# A helical minibinder against a Bacteroidota nucleotidyltransferase domain

The target, a polymerase beta nucleotidyltransferase domain-containing protein from Bacteroidota: MSDKSEYGLLVEDLELIISILEKNDRIKEIVLFGSRAKGNYSDGSDIDLALKGDNLELRDLTNVKIDLDGLLIPNKIDLVIFNRITEKALIEHIQRVGIVLYKRV

The starting binder, a minibinder of 70 residues: SVDELYRAGMRIAEGLRSLIKELYSELEKSESGEARKIIRSAIDALESASRALKRVTRRLKEERDRLRRQ

In silico complex, binder last:
Amino acid sequence: MSDKSEYGLLVEDLELIISILEKNDRIKEIVLFGSRAKGNYSDGSDIDLALKGDNLELRDLTNVKIDLDGLLIPNKIDLVIFNRITEKALIEHIQRVGIVLYKRV
Amino acid sequence: SVDELYRAGMRIAEGLRSLIKELYSELEKSESGEARKIIRSAIDALESASRALKRVTRRLKEERDRLRRQ
Repeated sequence: MSDKSEYGLLVEDLELIISILEKNDRIKEIVLFGSRAKGNYSDGSDIDLALKGDNLELRDLTNVKIDLDGLLIPNKIDLVIFNRITEKALIEHIQRVGIVLYKRV
Repeated sequence: SVDELYRAGMRIAEGLRSLIKELYSELEKSESGEARKIIRSAIDALESASRALKRVTRRLKEERDRLRRQ
């Protein structure tokens, strides 16, 4: 029986998501944001992840999204590249409340 | 059995993932604005169906695991 994280997701699920994303060496950091980072989520809430790294391109998102679709995780996983965000409010939100789930050492 | 239903759910989910992958490839190749809209609509529908299937399949896995602990 898997334990839940403080973000309302099974630890097993988070570990699977991270394991897929970290296979792309260009992804240096994975930041949780949105309702789960703020603490006002439900079980069905999306999983909002900002990816940080050098030279991340939109094709990197497509590739990892396809790989994530192989997981038995029913939640919608929304990915954004932090350096490509143009909306100031979103940047400030992620910087203020974002939770670093993974940072490449 | 619950195990048989779980495995069927996993097979269907794999098939949906393969189809979605093919549709992303076709979207990349398409130059027609109308064709692209149709392909995007199909991807959206299949991704939604895949999530619904995963919810059911996840519940089947949990029930299977519960029965195995008895």

The site on the target runs from a helix bearing T62, K65, I66, D67, D69 and G70 into a loop bearing L71, L72, P74 and K76, with D13 nearby. It offers nonpolar side chains, acidic groups and backbone atoms available for hydrogen bonding. The binder meets it with two helices.

All structures and binding outcomes here are computational predictions, and none has been measured. Each round makes substitutions in the binder and compares the result with the parent, the best design up to that point.

## The charged face of the binder

Round 1 makes R51K/T57E. Binder R51 rests against target P74 and K76, and T57 against target L72. Introduced into the parent, the pair produces a loss in predicted binding. The variant has no reliable pose, so its contacts are unknown. A carboxylate may be a poor neighbor for leucine, or lysine may cover proline less well than arginine does.

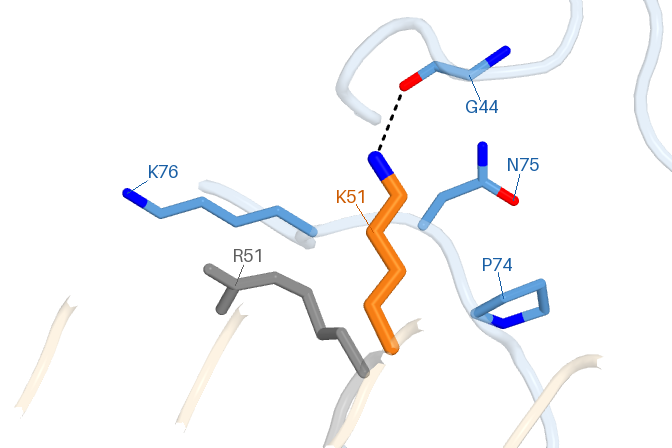
R51K beside target P74, N75 and K76, with the old side chain gray, the new one orange and target residues blue. Only one of the repeated predictions is pictured each time, with dashes for its possible hydrogen bonds; the discussion ignores those that don't recur across predictions.

Round 2 makes K54R/K61R. Binder K54 hydrogen-bonds to the backbone of target D69 and L71 and lies against L72 and P74, while K61 only grazes L72. The predicted effect on binding is strongly unfavorable, and the variant cannot be placed with confidence. Both substitutions keep their charge, which points to shape: a broad guanidinium group may not fit where the compact amine of K54 sits.

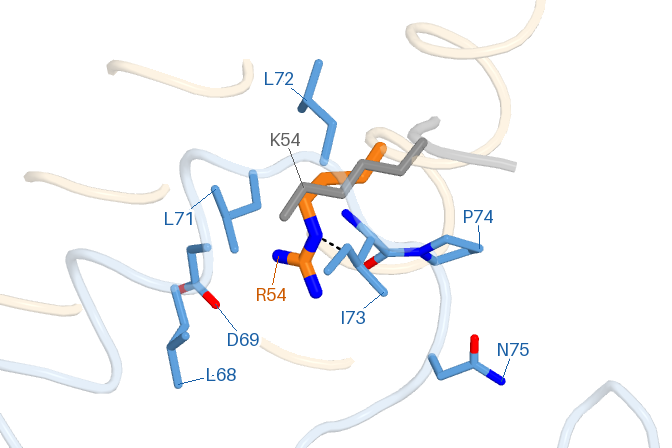
K54R beside the target segment from L68 to N75.

Round 3 makes R17M/K54M. Binder R17 forms a salt bridge with target D67, hydrogen-bonds to the I66 backbone and touches D69 and G70; K54 holds the loop backbone. For the binder carrying both methionines, predicted association is strongly disfavored relative to the parent. No dependable pose emerges. Methionine offers a long side chain but no charge or hydrogen-bond donor, so polar anchors are probably lost on both helices.

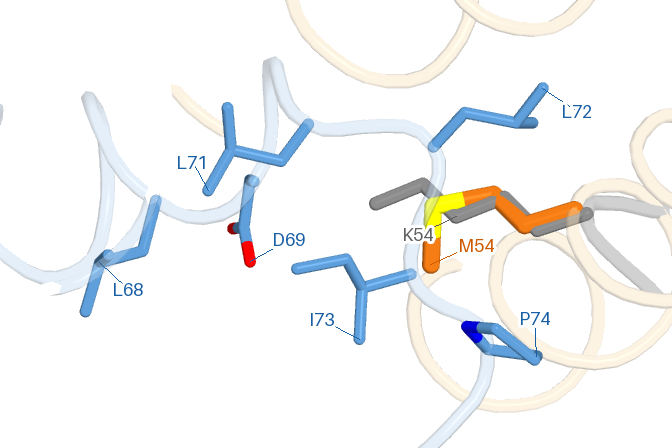
K54M, laid onto the earlier design's pose, near target D69, L71, L72 and P74.

Round 4 makes E47K/R69K. Binder E47 forms a salt bridge with target K65 but also lies near the like charge of target D69. Binder R69 has no lasting contact. This set is predicted to underperform the parent, and its pose is uncertain. Losing the K65 bridge without securing another partner could account for this, though the two substitutions cannot be separated. The starting design remains the parent.

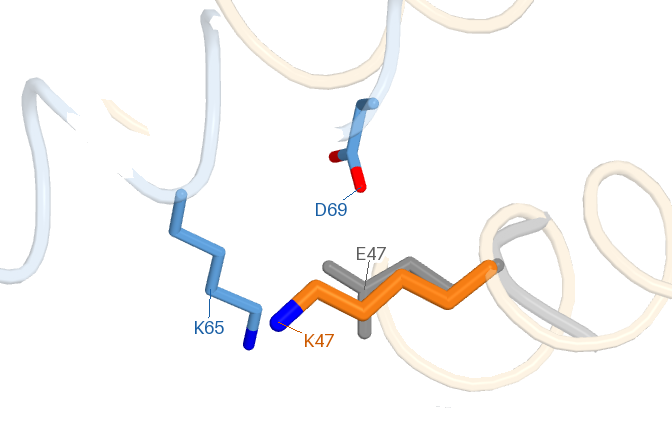
E47K, laid onto the earlier design's pose, near target K65 and D69.

## Around target L72 and the periphery

Round 5 makes A13L/A49V, replacing two binder alanines that have no regular contact with the target. Together they produce a large gain in predicted binding, and the variant becomes the parent. Binder L13 just brushes target L72, and V49 makes no steady contact. Elsewhere, binder Y24 trades its hydrogen bond to target K65 for packing against I66, K54 gains a salt bridge with target D69, and E47 no longer crowds D69. The larger nonpolar side chains may settle the helices into a better fit, but neither can be credited alone.

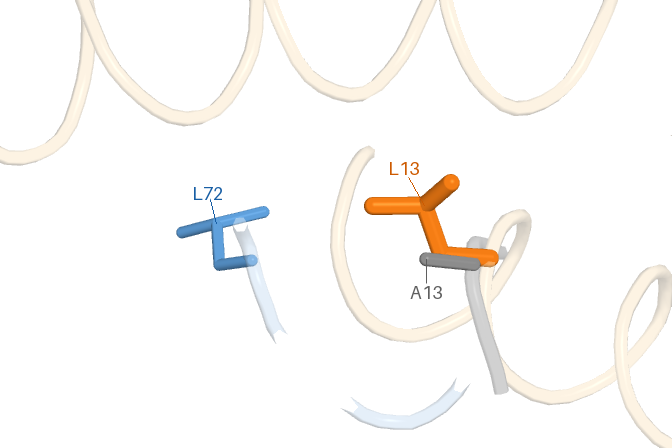
A13L beside target L72.

Round 6 makes E31S/E62Y, in the binder's loop and second helix. Neither glutamate engages the target. The computed effect is neutral for binding, and the parent is kept. The new residues also stay clear of the target, which probably explains why removing two negative charges matters so little.

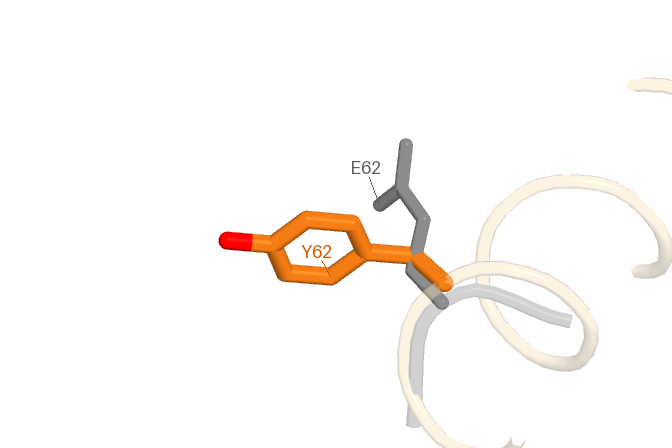
E62Y, with no target residue close enough to be drawn.

Round 7 makes M10W/T57P. Both original binder residues lie against target L72. With these substitutions, predicted association is disfavored relative to the parent. W10 and P57 still reach L72, but binder R17 loses its packing against target D69. Proline lacks the backbone NH that a helix needs and may distort the second helix; the bulk of tryptophan could also shift the fit.

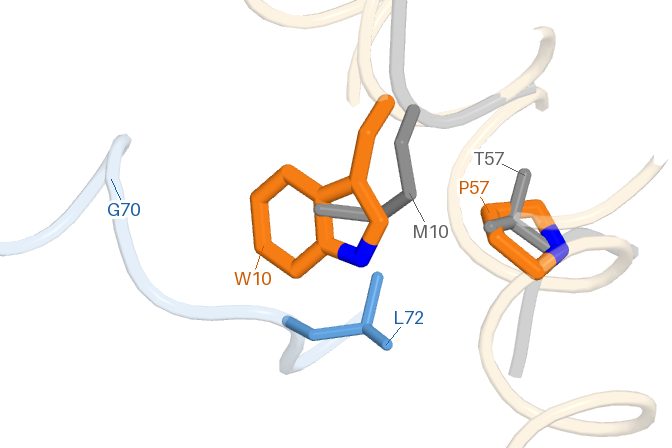
M10W and T57P near target G70 and L72.

## The target helix and the edges of the loop

Round 8 makes E47R/E62Y. In the present parent, neither binder glutamate keeps a steady contact with the target. The set is predicted to outperform the parent and takes its place. R47 lies against target D69 and forms a salt bridge with it, while binder K54 gives up its own bridge to that residue. Y62 lightly touches target L10.

Because E62Y was part of a neutral pair in round 6, R47 is the likelier source of the gain. Arginine may reach and cover D69 in a way that lysine did not in round 4, although that round had a different parent and a different companion substitution.

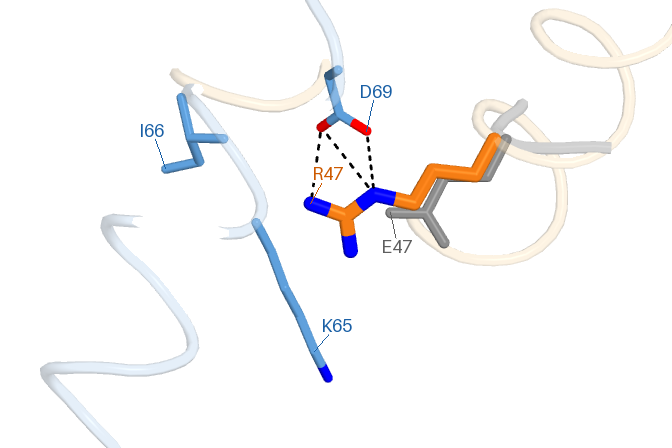
E47R near target K65, I66 and D69.

Round 9 makes Y24W/R51H. Binder Y24 sits against target T62 and I66, and R51 against target P74 and K76. Introduced into the parent, the pair produces a large loss in predicted binding. W24 keeps both neighbors. H51 still touches K76 and hydrogen-bonds to the P74 backbone, but no longer packs against that proline, and binder R47 loses its packing on target D69. The new hydrogen bond seems not to repay the lost packing, though the larger ring at 24 may share responsibility.

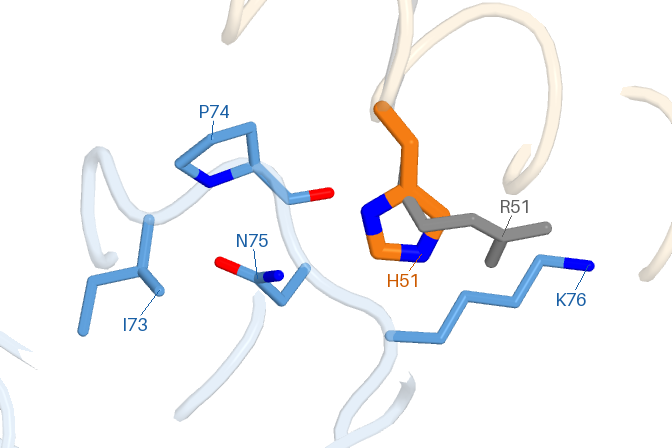
R51H beside target I73, P74, N75 and K76.

Round 10 makes R47E/K61M. Binder R47 has its salt bridge and packing with target D69, and K61 now rests against target L72. The predicted effect is unfavorable for binding. E47 finds no stable partner, and M61 only skims L72. Binder K54 recovers its bridge to D69, but this apparently does not make up for the two weakened contacts.

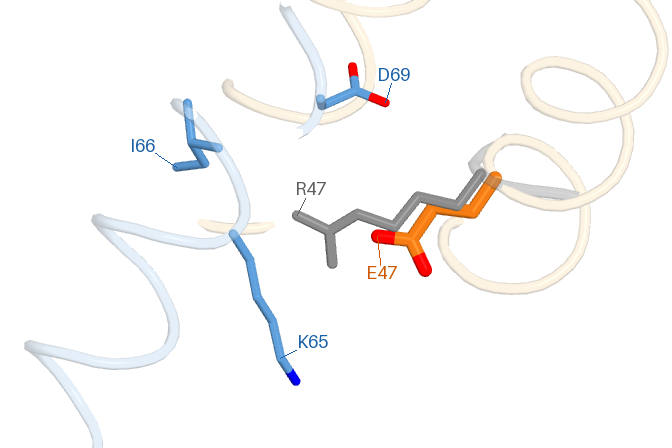
R47E near target K65, I66 and D69.

## The two faces of the target loop

Round 11 makes M10R/I12V. Binder M10 packs against target L72, whereas I12 has no persistent target contact. For this variant, predicted association is strongly disfavored relative to the parent. Neither new residue holds a contact, and binder R47 stops packing against target D69. A charged side chain probably makes poor cover for leucine, though trimming I12 might also affect the binder's own packing.

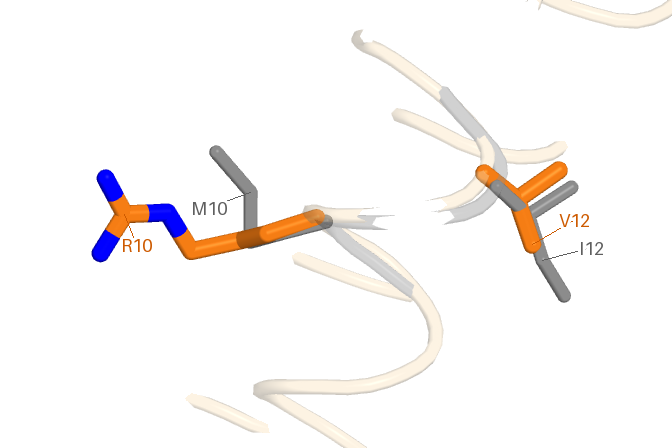
M10R and I12V, with the old binder laid onto the new pose and no target residue close enough to be drawn.

Round 12 makes I20V/R58Q. Binder I20 scarcely reaches target D69. R58 forms a salt bridge with target D13, hydrogen-bonds to the L72 backbone and lies against L72 and P74. The set is predicted to underperform the parent. The binder adopts a different pose, with V20 against target L72 and Q58 against target I66. Glutamine is shorter than arginine and uncharged, so the shift plausibly reflects the loss of the link between D13 and the loop.

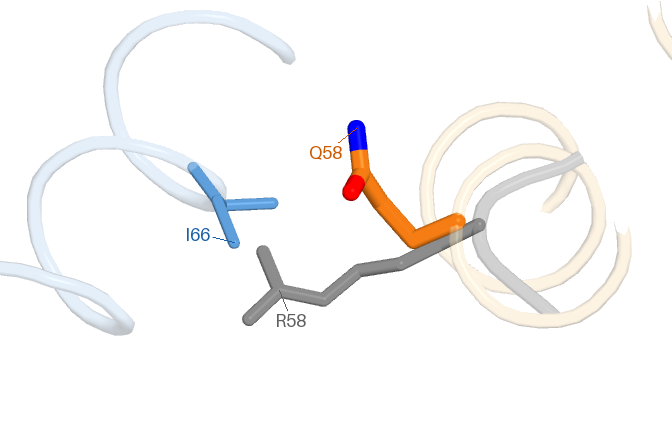
R58Q near target I66, with the old binder laid onto the new pose.

## Outer positions and the acidic side of the site

Round 13 makes E34T/D44E, at two positions on the binder's second helix with no regular target contact. They produce no net change in predicted binding, and the parent stays. T34 remains uninvolved, and the longer E44 just reaches target K76. Their charges are complementary, but so marginal a contact seems to add little.

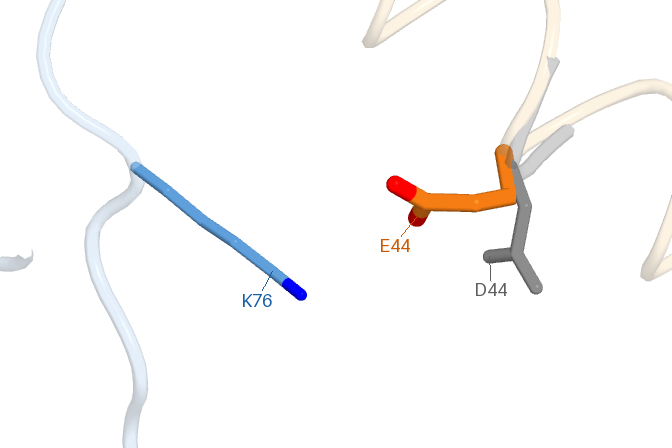
D44E near target K76.

Round 14 makes D3E/E31S, in the binder's first helix and loop, where neither residue holds on to the target. The computed effect on binding is neutral, and the pair is not carried forward. Neither replacement gains a contact. As in round 6, position 31 appears tolerant of serine.

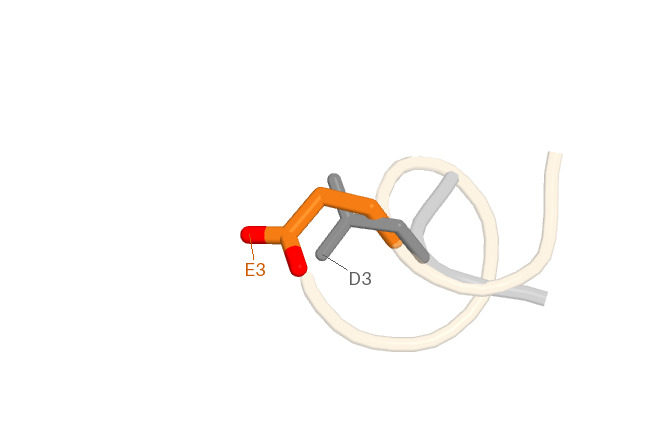
D3E, with no target residue close enough to be drawn.

Round 15 makes Y6H/R47E. Binder Y6 grazes target L72, and R47 pairs with target D69. With both substitutions, predicted association is strongly disfavored relative to the parent. Both positions lose contact, while binder K54 regains its bridge to D69 and Y62 settles against target M1. The drop exceeds that of round 10, hinting that Y6 matters more than its light contact suggests.

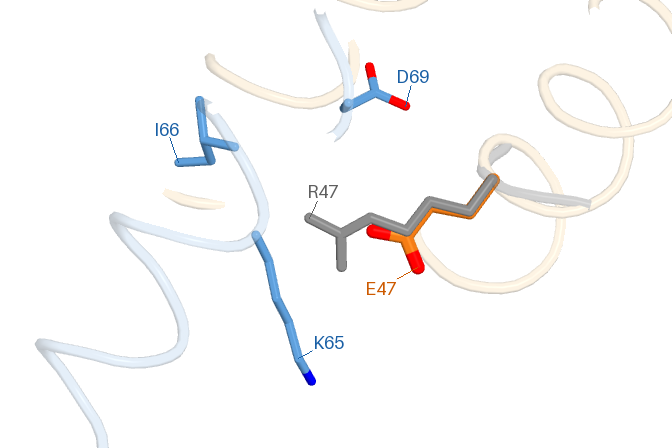
R47E and the nearby target residues K65, I66 and D69.

Round 16 makes A35V/R47E. Binder A35 has no steady target contact, and R47 again starts against target D69. This set is predicted to underperform the parent. Neither new residue engages the target. Binder K54 bridges to D69 once more, but R17 loses its bridge to target D67, and R40 comes near the like charge of target K65. R47E has now accompanied predicted losses with three different partners, which supports a real contribution from the arginine.

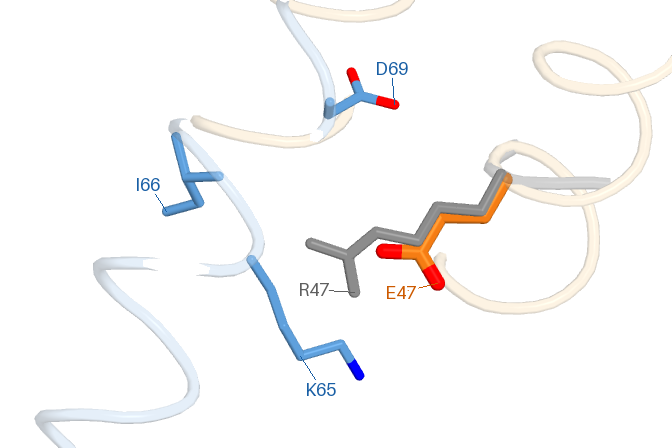
R47E shown with target K65, I66 and D69.

Round 17 makes R17Q/R58H. Binder R17 bridges to target D67 and R58 to target D13, and each also hydrogen-bonds to the target backbone. Introduced into the parent, the pair produces a large loss in predicted binding. Q17 keeps the I66 backbone bond and the G70 contact, while H58 retains only packing against L72. Binder R51 also slips off target P74, and R47 approaches the like charge of target K65. Both salt bridges are gone, and shorter, largely neutral side chains seem unable to stand in for them.

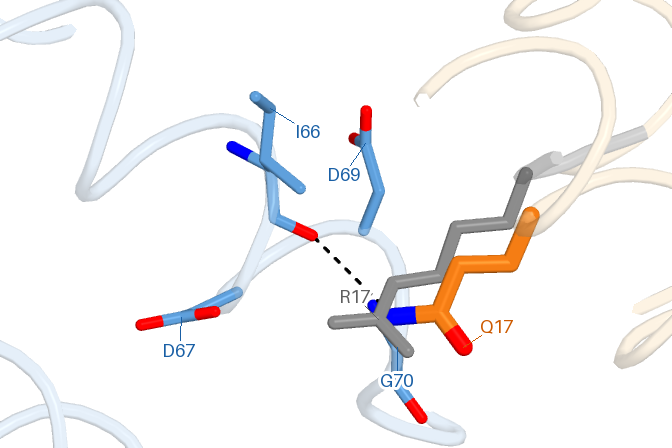
R17Q near target I66, D67, D69 and G70.

## What the target asks of a binder

The best design is the one from round 8, carrying A13L/E47R/A49V/E62Y. It is predicted to bind far better than the starting design, and its interface is modelled with confidence.

Its sequence: SVDELYRAGMRILEGLRSLIKELYSELEKSESGEARKIIRSAIDALRSVSRALKRVTRRLKYERDRLRRQ

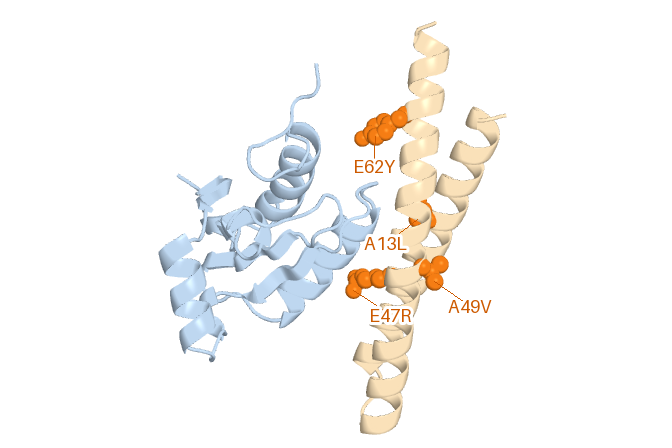
The whole final complex, with the target pale blue, the binder pale orange and the side chains that differ from the start as orange spheres.

The predictions favor long, positively charged side chains facing the target's aspartates: binder R17 for D67, R47 for D69 and R58 for D13. They favor lysine at 54, whose amine hydrogen-bonds to the backbone of target D69 and L71.

They also favor close cover for the nonpolar parts of the site. Binder M10, T57 and K61 surround target L72, R51 and R55 lie against target P74, and K21 and Y24 cover target I66. The larger nonpolar pair L13 and V49 is favored despite making little direct contact, while positions 3, 31, 34 and 44 appear tolerant of the modest changes tried.

Since every round changes two residues, advice on single positions is an inference. With that limit, the predictions argue against glutamate at 47, shorter or neutral residues at 17 and 58, replacements for R51 or K54 even when the charge is kept, new charges at 10 and 57 beside target L72, and proline within the second helix.